# Tuning a nanobody against a DUF1844 protein

The target is a DUF1844 domain-containing protein from Myxococcota, possibly a single domain of it: MAEQSVALGPVDFSTHVLSLASTALIAIGKMPAPDGEPHPVDLETGRHLIDVLGMLEVKTKGNLDEAESKLLGSLIYDLRVAFVDAQKTHGAT

The starting nanobody is: QLQLVESGGGLVQAGGSMRLSCAASRNLRYVSMGWHRQAPGKQRELVAKIIVELIYYADSVKGRFTISRDNTKNTVYLQMNSLKVEDTAVYYCAADFPMYGATYWGQGTQVTVSS

Structure prediction before any mutation:
Amino acid sequence: MAEQSVALGPVDFSTHVLSLASTALIAIGKMPAPDGEPHPVDLETGRHLIDVLGMLEVKTKGNLDEAESKLLGSLIYDLRVAFVDAQKTHGAT
Amino acid sequence: QLQLVESGGGLVQAGGSMRLSCAASRNLRYVSMGWHRQAPGKQRELVAKIIVELIYYADSVKGRFTISRDNTKNTVYLQMNSLKVEDTAVYYCAADFPMYGATYWGQGTQVTVSS
Repeated sequence: MAEQSVALGPVDFSTHVLSLASTALIAIGKMPAPDGEPHPVDLETGRHLIDVLGMLEVKTKGNLDEAESKLLGSLIYDLRVAFVDAQKTHGAT
Repeated sequence: QLQLVESGGGLVQAGGSMRLSCAASRNLRYVSMGWHRQAPGKQRELVAKIIVELIYYADSVKGRFTISRDNTKNTVYLQMNSLKVEDTAVYYCAADFPMYGATYWGQGTQVTVSS
């Protein structure tokens, strides 16, 4: 099995918020983790990450370019929809 | 586990065109995807990156290369036009998971541009 490189690329705002969003999706069972290992659904962690993104939207108001602002807003919307669905699927147990 | 497989490389004359493909083992809509290249004796450099609908290009390829994604096929493409000898490199597809401390790479595909 070929071993992958773990070197990280440059830091930028869009990559960071996308990473938070994908981590939230993994936490709520809407996206598989990249390592292929089982991860139990954790709605509390998912909610926390979505709240972090909401906080970032407030704190960055007036400091994002148009593309960054549009990305962040669309991610928050998508995550809120996904979270409601995850609650219906996993929250009853 | 996530797997990335590049294809489409080869030999092409300067001024020519080539399209690279990166097939993923799963949907990566919410993952930063990119193409990097490494010429002999050089450091690997980012060529193009796609973040949902946001696209970045290195200055050296702007106007000549186009990154795109087909989420129904879990595939990212790099269309390379007006190729130059300087574009000769191994091209790697990458998926970034910074919160997991990892970038997942394909094995690379050789692109050779002859004069």

Numbering runs sequentially along each chain, without an antibody scheme. Structures and outcomes are computed, not measured, so read every effect on binding as a prediction.

The site spans the target's S14–I26 helix, a helical face bearing L71, L75 and D78, and the loop around P34. Initially, binder Y30, I51, V52 and L54 cover the helical leucines, while binder F97 and Y104 rest against the loop. Each candidate is built on and compared with the baseline, the best design so far.

## S32P

S32P, in CDR1, is predicted to diminish binding sharply. The serine only grazes target T15 and L18, and the proline variant has no reliable placement, so contacts cannot explain the loss.

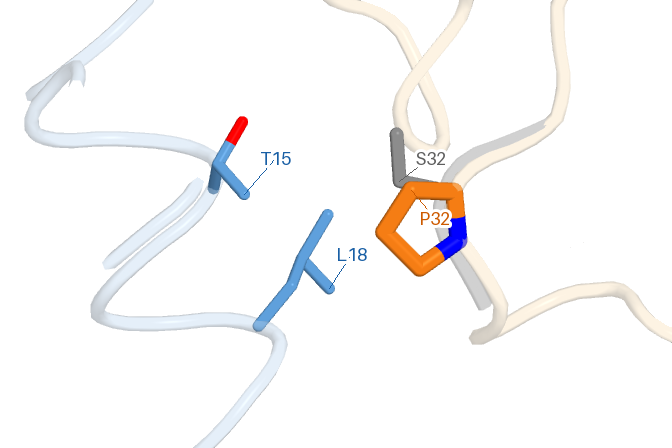
S32P beside target T15 and L18, with the old side chain gray, the new one orange and target residues blue. The close-ups each come from a single predicted structure, whose polar contacts are dashed; only those that persist from model to model count as bonds in the text.

## V52Y

V52Y, in CDR2, brings a predicted gain and enters the baseline. Valine touches only target L71, whereas tyrosine also reaches L18 and L75 and hydrogen-bonds to D78. A ring tipped with a hydroxyl seems well suited to leucines bordered by an acid.

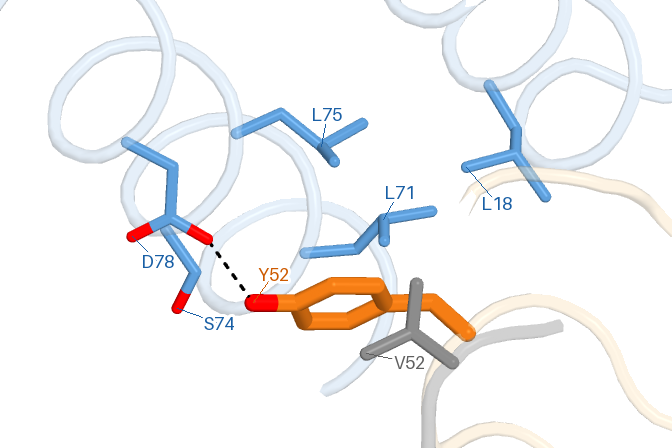
V52Y among target L18, L71, L75 and D78.

## P98L

Predicted binding is weaker with P98L in CDR3. Packing moves from target S19 to T15, and binder K49 loses its hydrogen bond to that threonine. Proline's rigidity may help shape the loop in this background.

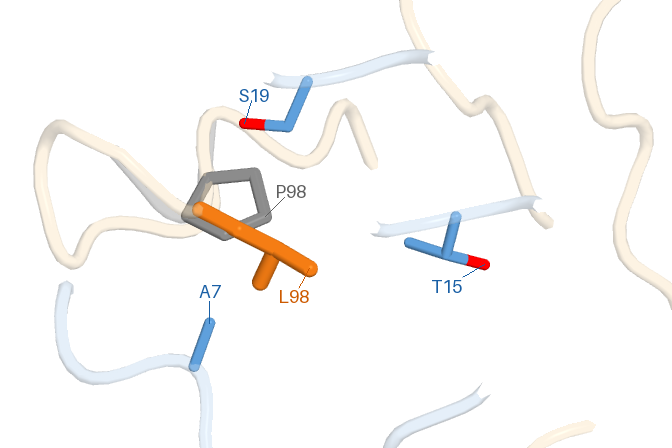
P98L near target A7, T15 and S19.

## K49H, F97M and Y104N

With K49H in CDR2 and F97M and Y104N in CDR3, the modelled interface deteriorates. The nanobody sits differently, and its residue 49 trades a hydrogen bond to target T15 for contact with L18. Binder M97 still meets target P34 and adds a backbone hydrogen bond to S19, but binder N104 loses the P34 contact. No single substitution can be blamed.

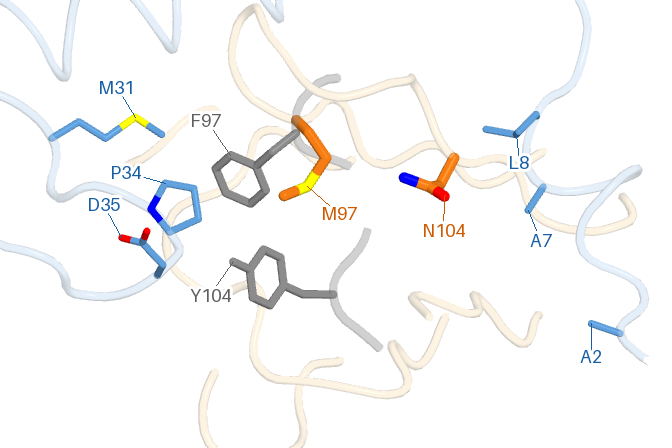
F97M and Y104N near target A7, M31 and P34.

## K49Q

K49Q causes a large predicted loss. The baseline's CDR2 lysine hydrogen-bonds to target T15, and in the starting design it also forms a salt bridge with D12. Glutamine yields no convincing complex, suggesting that lysine's charge or reach matters.

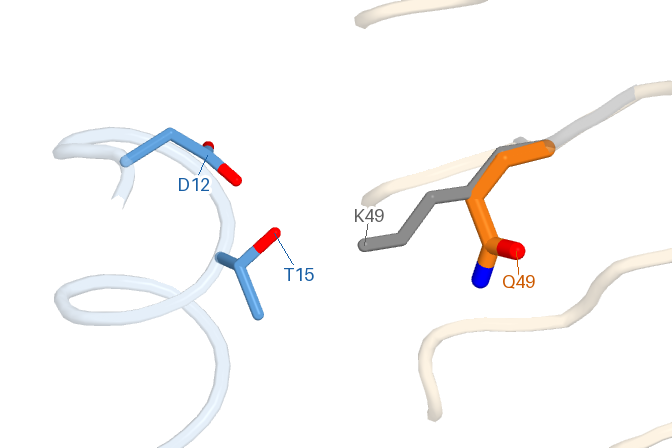
K49Q laid onto the baseline pose, beside target D12 and T15.

## Y52K

Y52K leaves predicted binding about the same, so tyrosine stays. Lysine gives up target L18 but still lies against L71 and L75, hydrogen-bonds to S74 and forms a salt bridge with D78. Its hydrocarbon stem and charged tip apparently do much the same job.

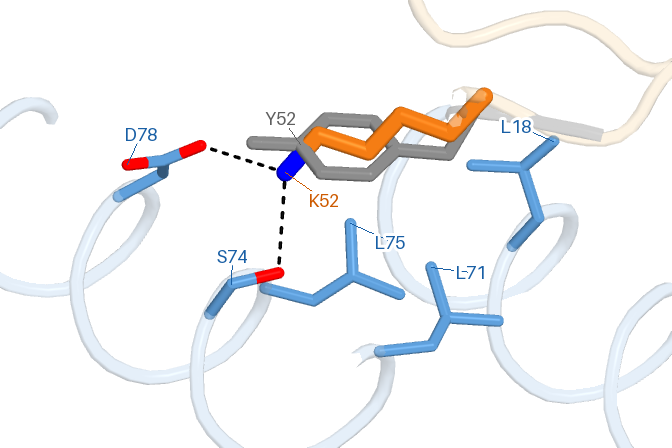
Y52K among target L18, L71, S74, L75 and D78.

## Y52G

Predicted binding is far weaker with Y52G. The contacts with target L18, L71, L75 and D78 vanish, and the nanobody shifts until glycine merely brushes target M31. A side chain here probably helps anchor CDR2.

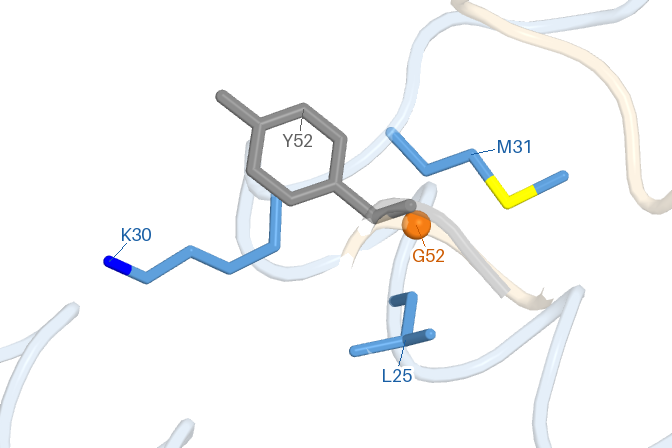
Y52G near target L25, K30 and M31, with the baseline laid onto the new pose.

## Y52D

Y52D is predicted to diminish binding. Of tyrosine's partners, aspartate keeps only target L71, and binder Y30 stops packing against target D78. A new salt bridge from binder E53 to target K70 does not compensate. Aspartate is likely too short and may repel D78.

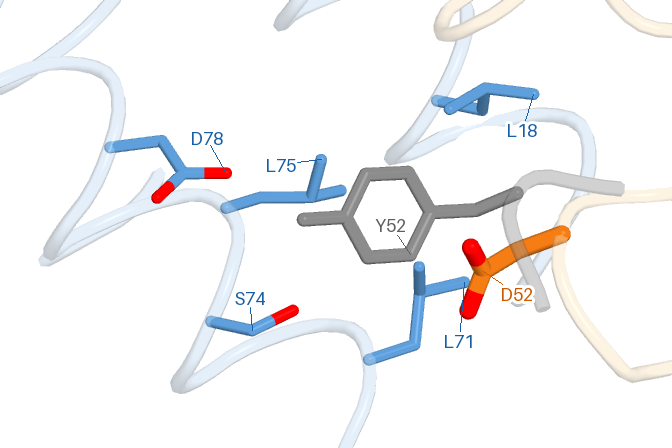
Y52D among target L18, L71, L75 and D78.

## Y30R

Y30R, in CDR1, makes little predicted difference and is not kept. Tyrosine covers target L18, L25 and L75 and hydrogen-bonds to D78, while arginine, in a shifted pose, meets target K30. Binder R26 and V31 find new contacts on the target loop, perhaps offsetting those lost.

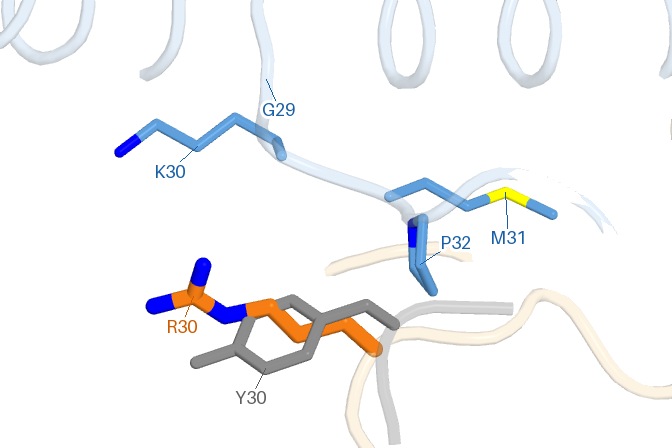
Y30R near target G29, K30, M31 and P32, with the baseline laid onto the new pose.

## D96V

The modelled interface improves with D96V, which joins V52Y in the baseline. This CDR3 aspartate has no consistent partner, valine only skims target L8, and binder K49 loses its bond to target T15. The contacts do not explain the gain, though removing a charge near a leucine might help.

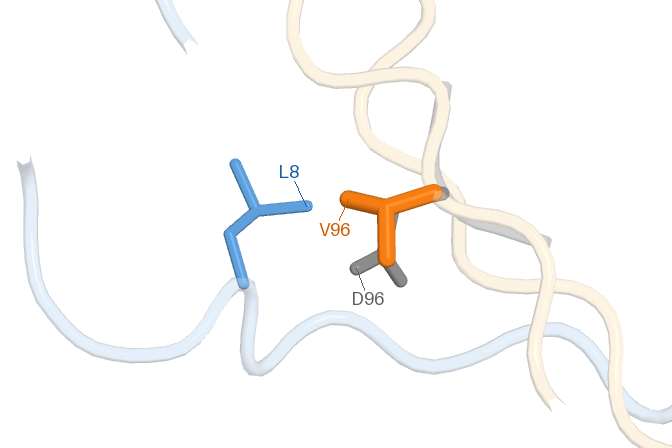
D96V beside target L8.

## P98L with V96 present

On the updated baseline, P98L gives a predicted loss. Leucine retains proline's contact with target S19, adds a backbone hydrogen bond to it and reaches T15. Binder F97 and M99 also gain target M31 and T23, respectively. Extra contacts evidently do not guarantee stronger predicted binding.

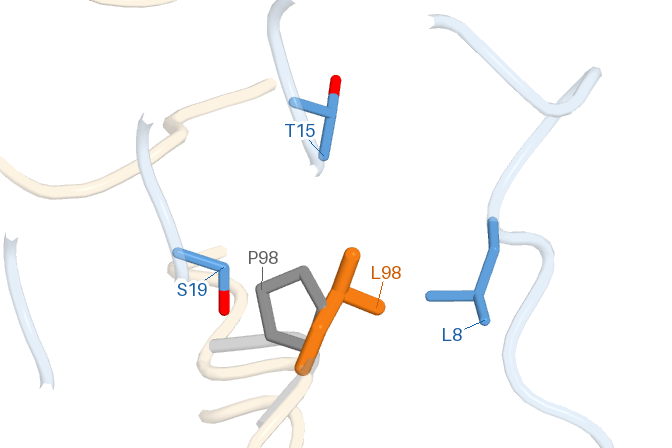
P98L near target L8, T15 and S19.

## S32T, Y52G and A102I

Together, S32T, Y52G and A102I make predicted binding much weaker. Binder S32 and CDR3's A102 touch the target only lightly, whereas Y52 engages target L71, S74, L75 and D78. The candidate cannot be placed reliably. Losing tyrosine is a plausible cause, given the result for Y52G alone, but the other substitutions may contribute.

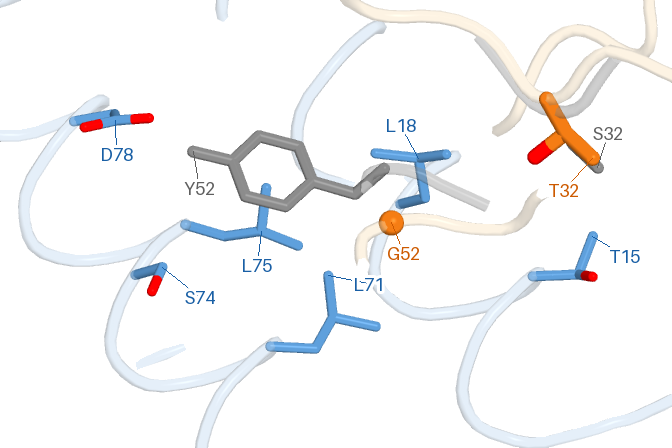
Y52G and S32T laid onto the baseline pose, near target T15, L18, L71, L75 and D78.

## S32P, I55T and P98L

Combining S32P, I55T and P98L is predicted to boost binding, and all three enter the baseline. Binder P32 nestles against target T15 and L18, which serine only grazed. Binder L98 keeps the contact with target S19, while CDR2 position 55 has no steady partner before or after.

Elsewhere, binder Y30, V31 and H36 gain contacts with target S22, M31 and the A7 backbone, respectively, and binder Y52 loses target S74. S32P and P98L each gave predicted losses alone, so their effects appear to depend on context, and no one substitution earns the credit.

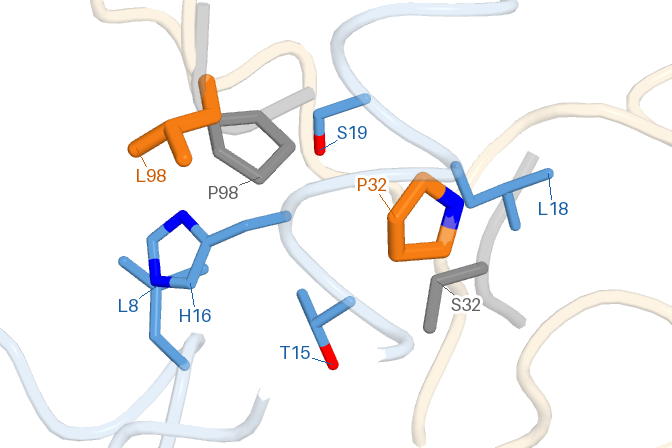
P98L and S32P near target T15, H16, L18 and S19.

## Y30R with P32, T55 and L98 present

In this background, Y30R weakens predicted binding. Arginine keeps target L25, adds M31 and forms a salt bridge with D78, but gives up tyrosine's contacts with L18, S22 and L75. Binder Y52 also loses target L75. The lost packing may cost more here than in the earlier candidate, where the nanobody shifted to other contacts.

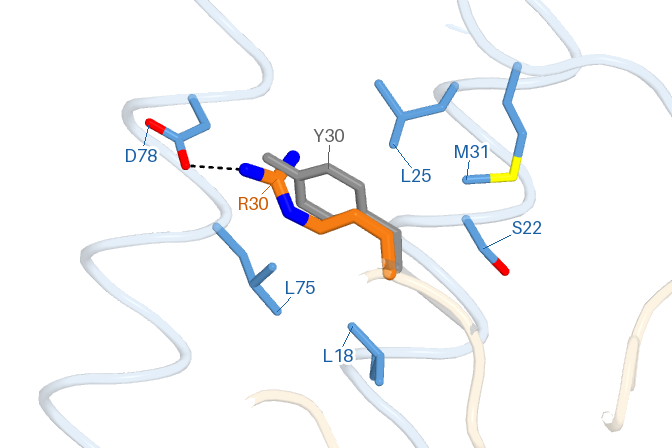
Y30R among target L18, S22, L25, M31, L75 and D78.

## P32T, Y52D and V96E

The modelled interface deteriorates severely with P32T, Y52D and V96E. The original residues contact target T15 and L18, the leucine patch and D78, and L8, respectively, and no dependable complex emerges without them. Acids near these mostly nonpolar surfaces may be unfavorable, but the effects cannot be separated.

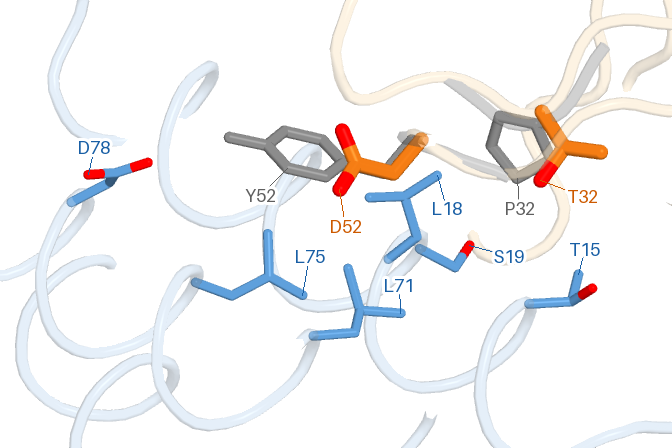
Y52D and P32T near target T15, L18, L71, L75 and D78.

## I51N, V96L and Y100L

Predicted binding is essentially unchanged by I51N, V96L and Y100L, so the baseline stands. In CDR2, asparagine still touches target S14 and L18, and hydrogen-bonds to S14 and T15 where isoleucine only packed. In CDR3, L96 meets target L8 more loosely than valine, and residue 100 moves from target I26 to P34. Gains and losses may cancel.

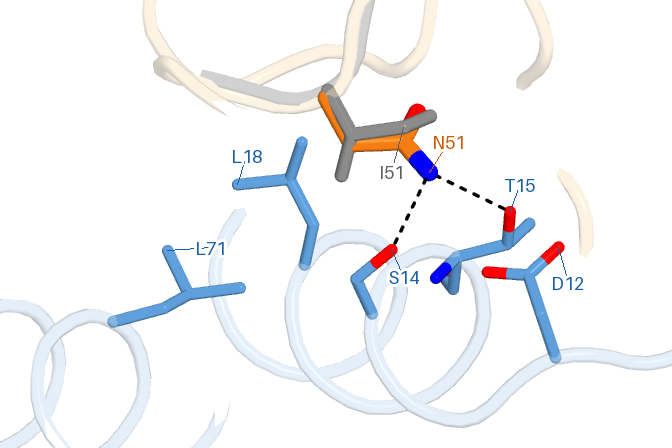
I51N near target D12, S14, T15 and L18.

## The resulting design

The best design carries S32P, V52Y, I55T, D96V and P98L. Its interface is confidently modelled, and its predicted binding is far stronger than the starting nanobody's.

Its sequence is: QLQLVESGGGLVQAGGSMRLSCAASRNLRYVPMGWHRQAPGKQRELVAKIIYELTYYADSVKGRFTISRDNTKNTVYLQMNSLKVEDTAVYYCAAVFLMYGATYWGQGTQVTVSS

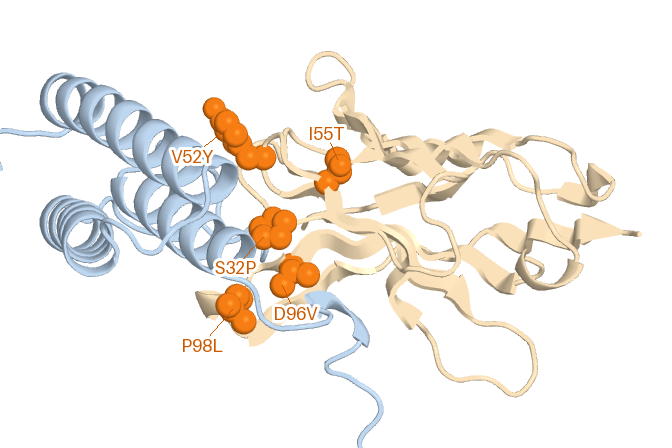
The final complex, with the target pale blue, the binder pale orange and the substituted side chains as orange spheres.

## What this target wants

The predictions favor covering the target's helical leucines while offering D78 a polar partner. Tyrosines at binder positions 30 and 52 do both. Lysine serves comparably at 52, whereas arginine at 30 is neutral at best.

They also favor lysine at binder 49, near target D12 and T15, and valine over aspartate at 96, beside target L8. Aromatic binder residues 97 and 104 cover target P34 in the best design, though neither is tested alone. Proline at binder 32 and leucine at 98 are favored only together, alongside T55.

The predictions argue against glycine or aspartate at binder 52, replacing K49, and placing acids beside the target's leucines or D78.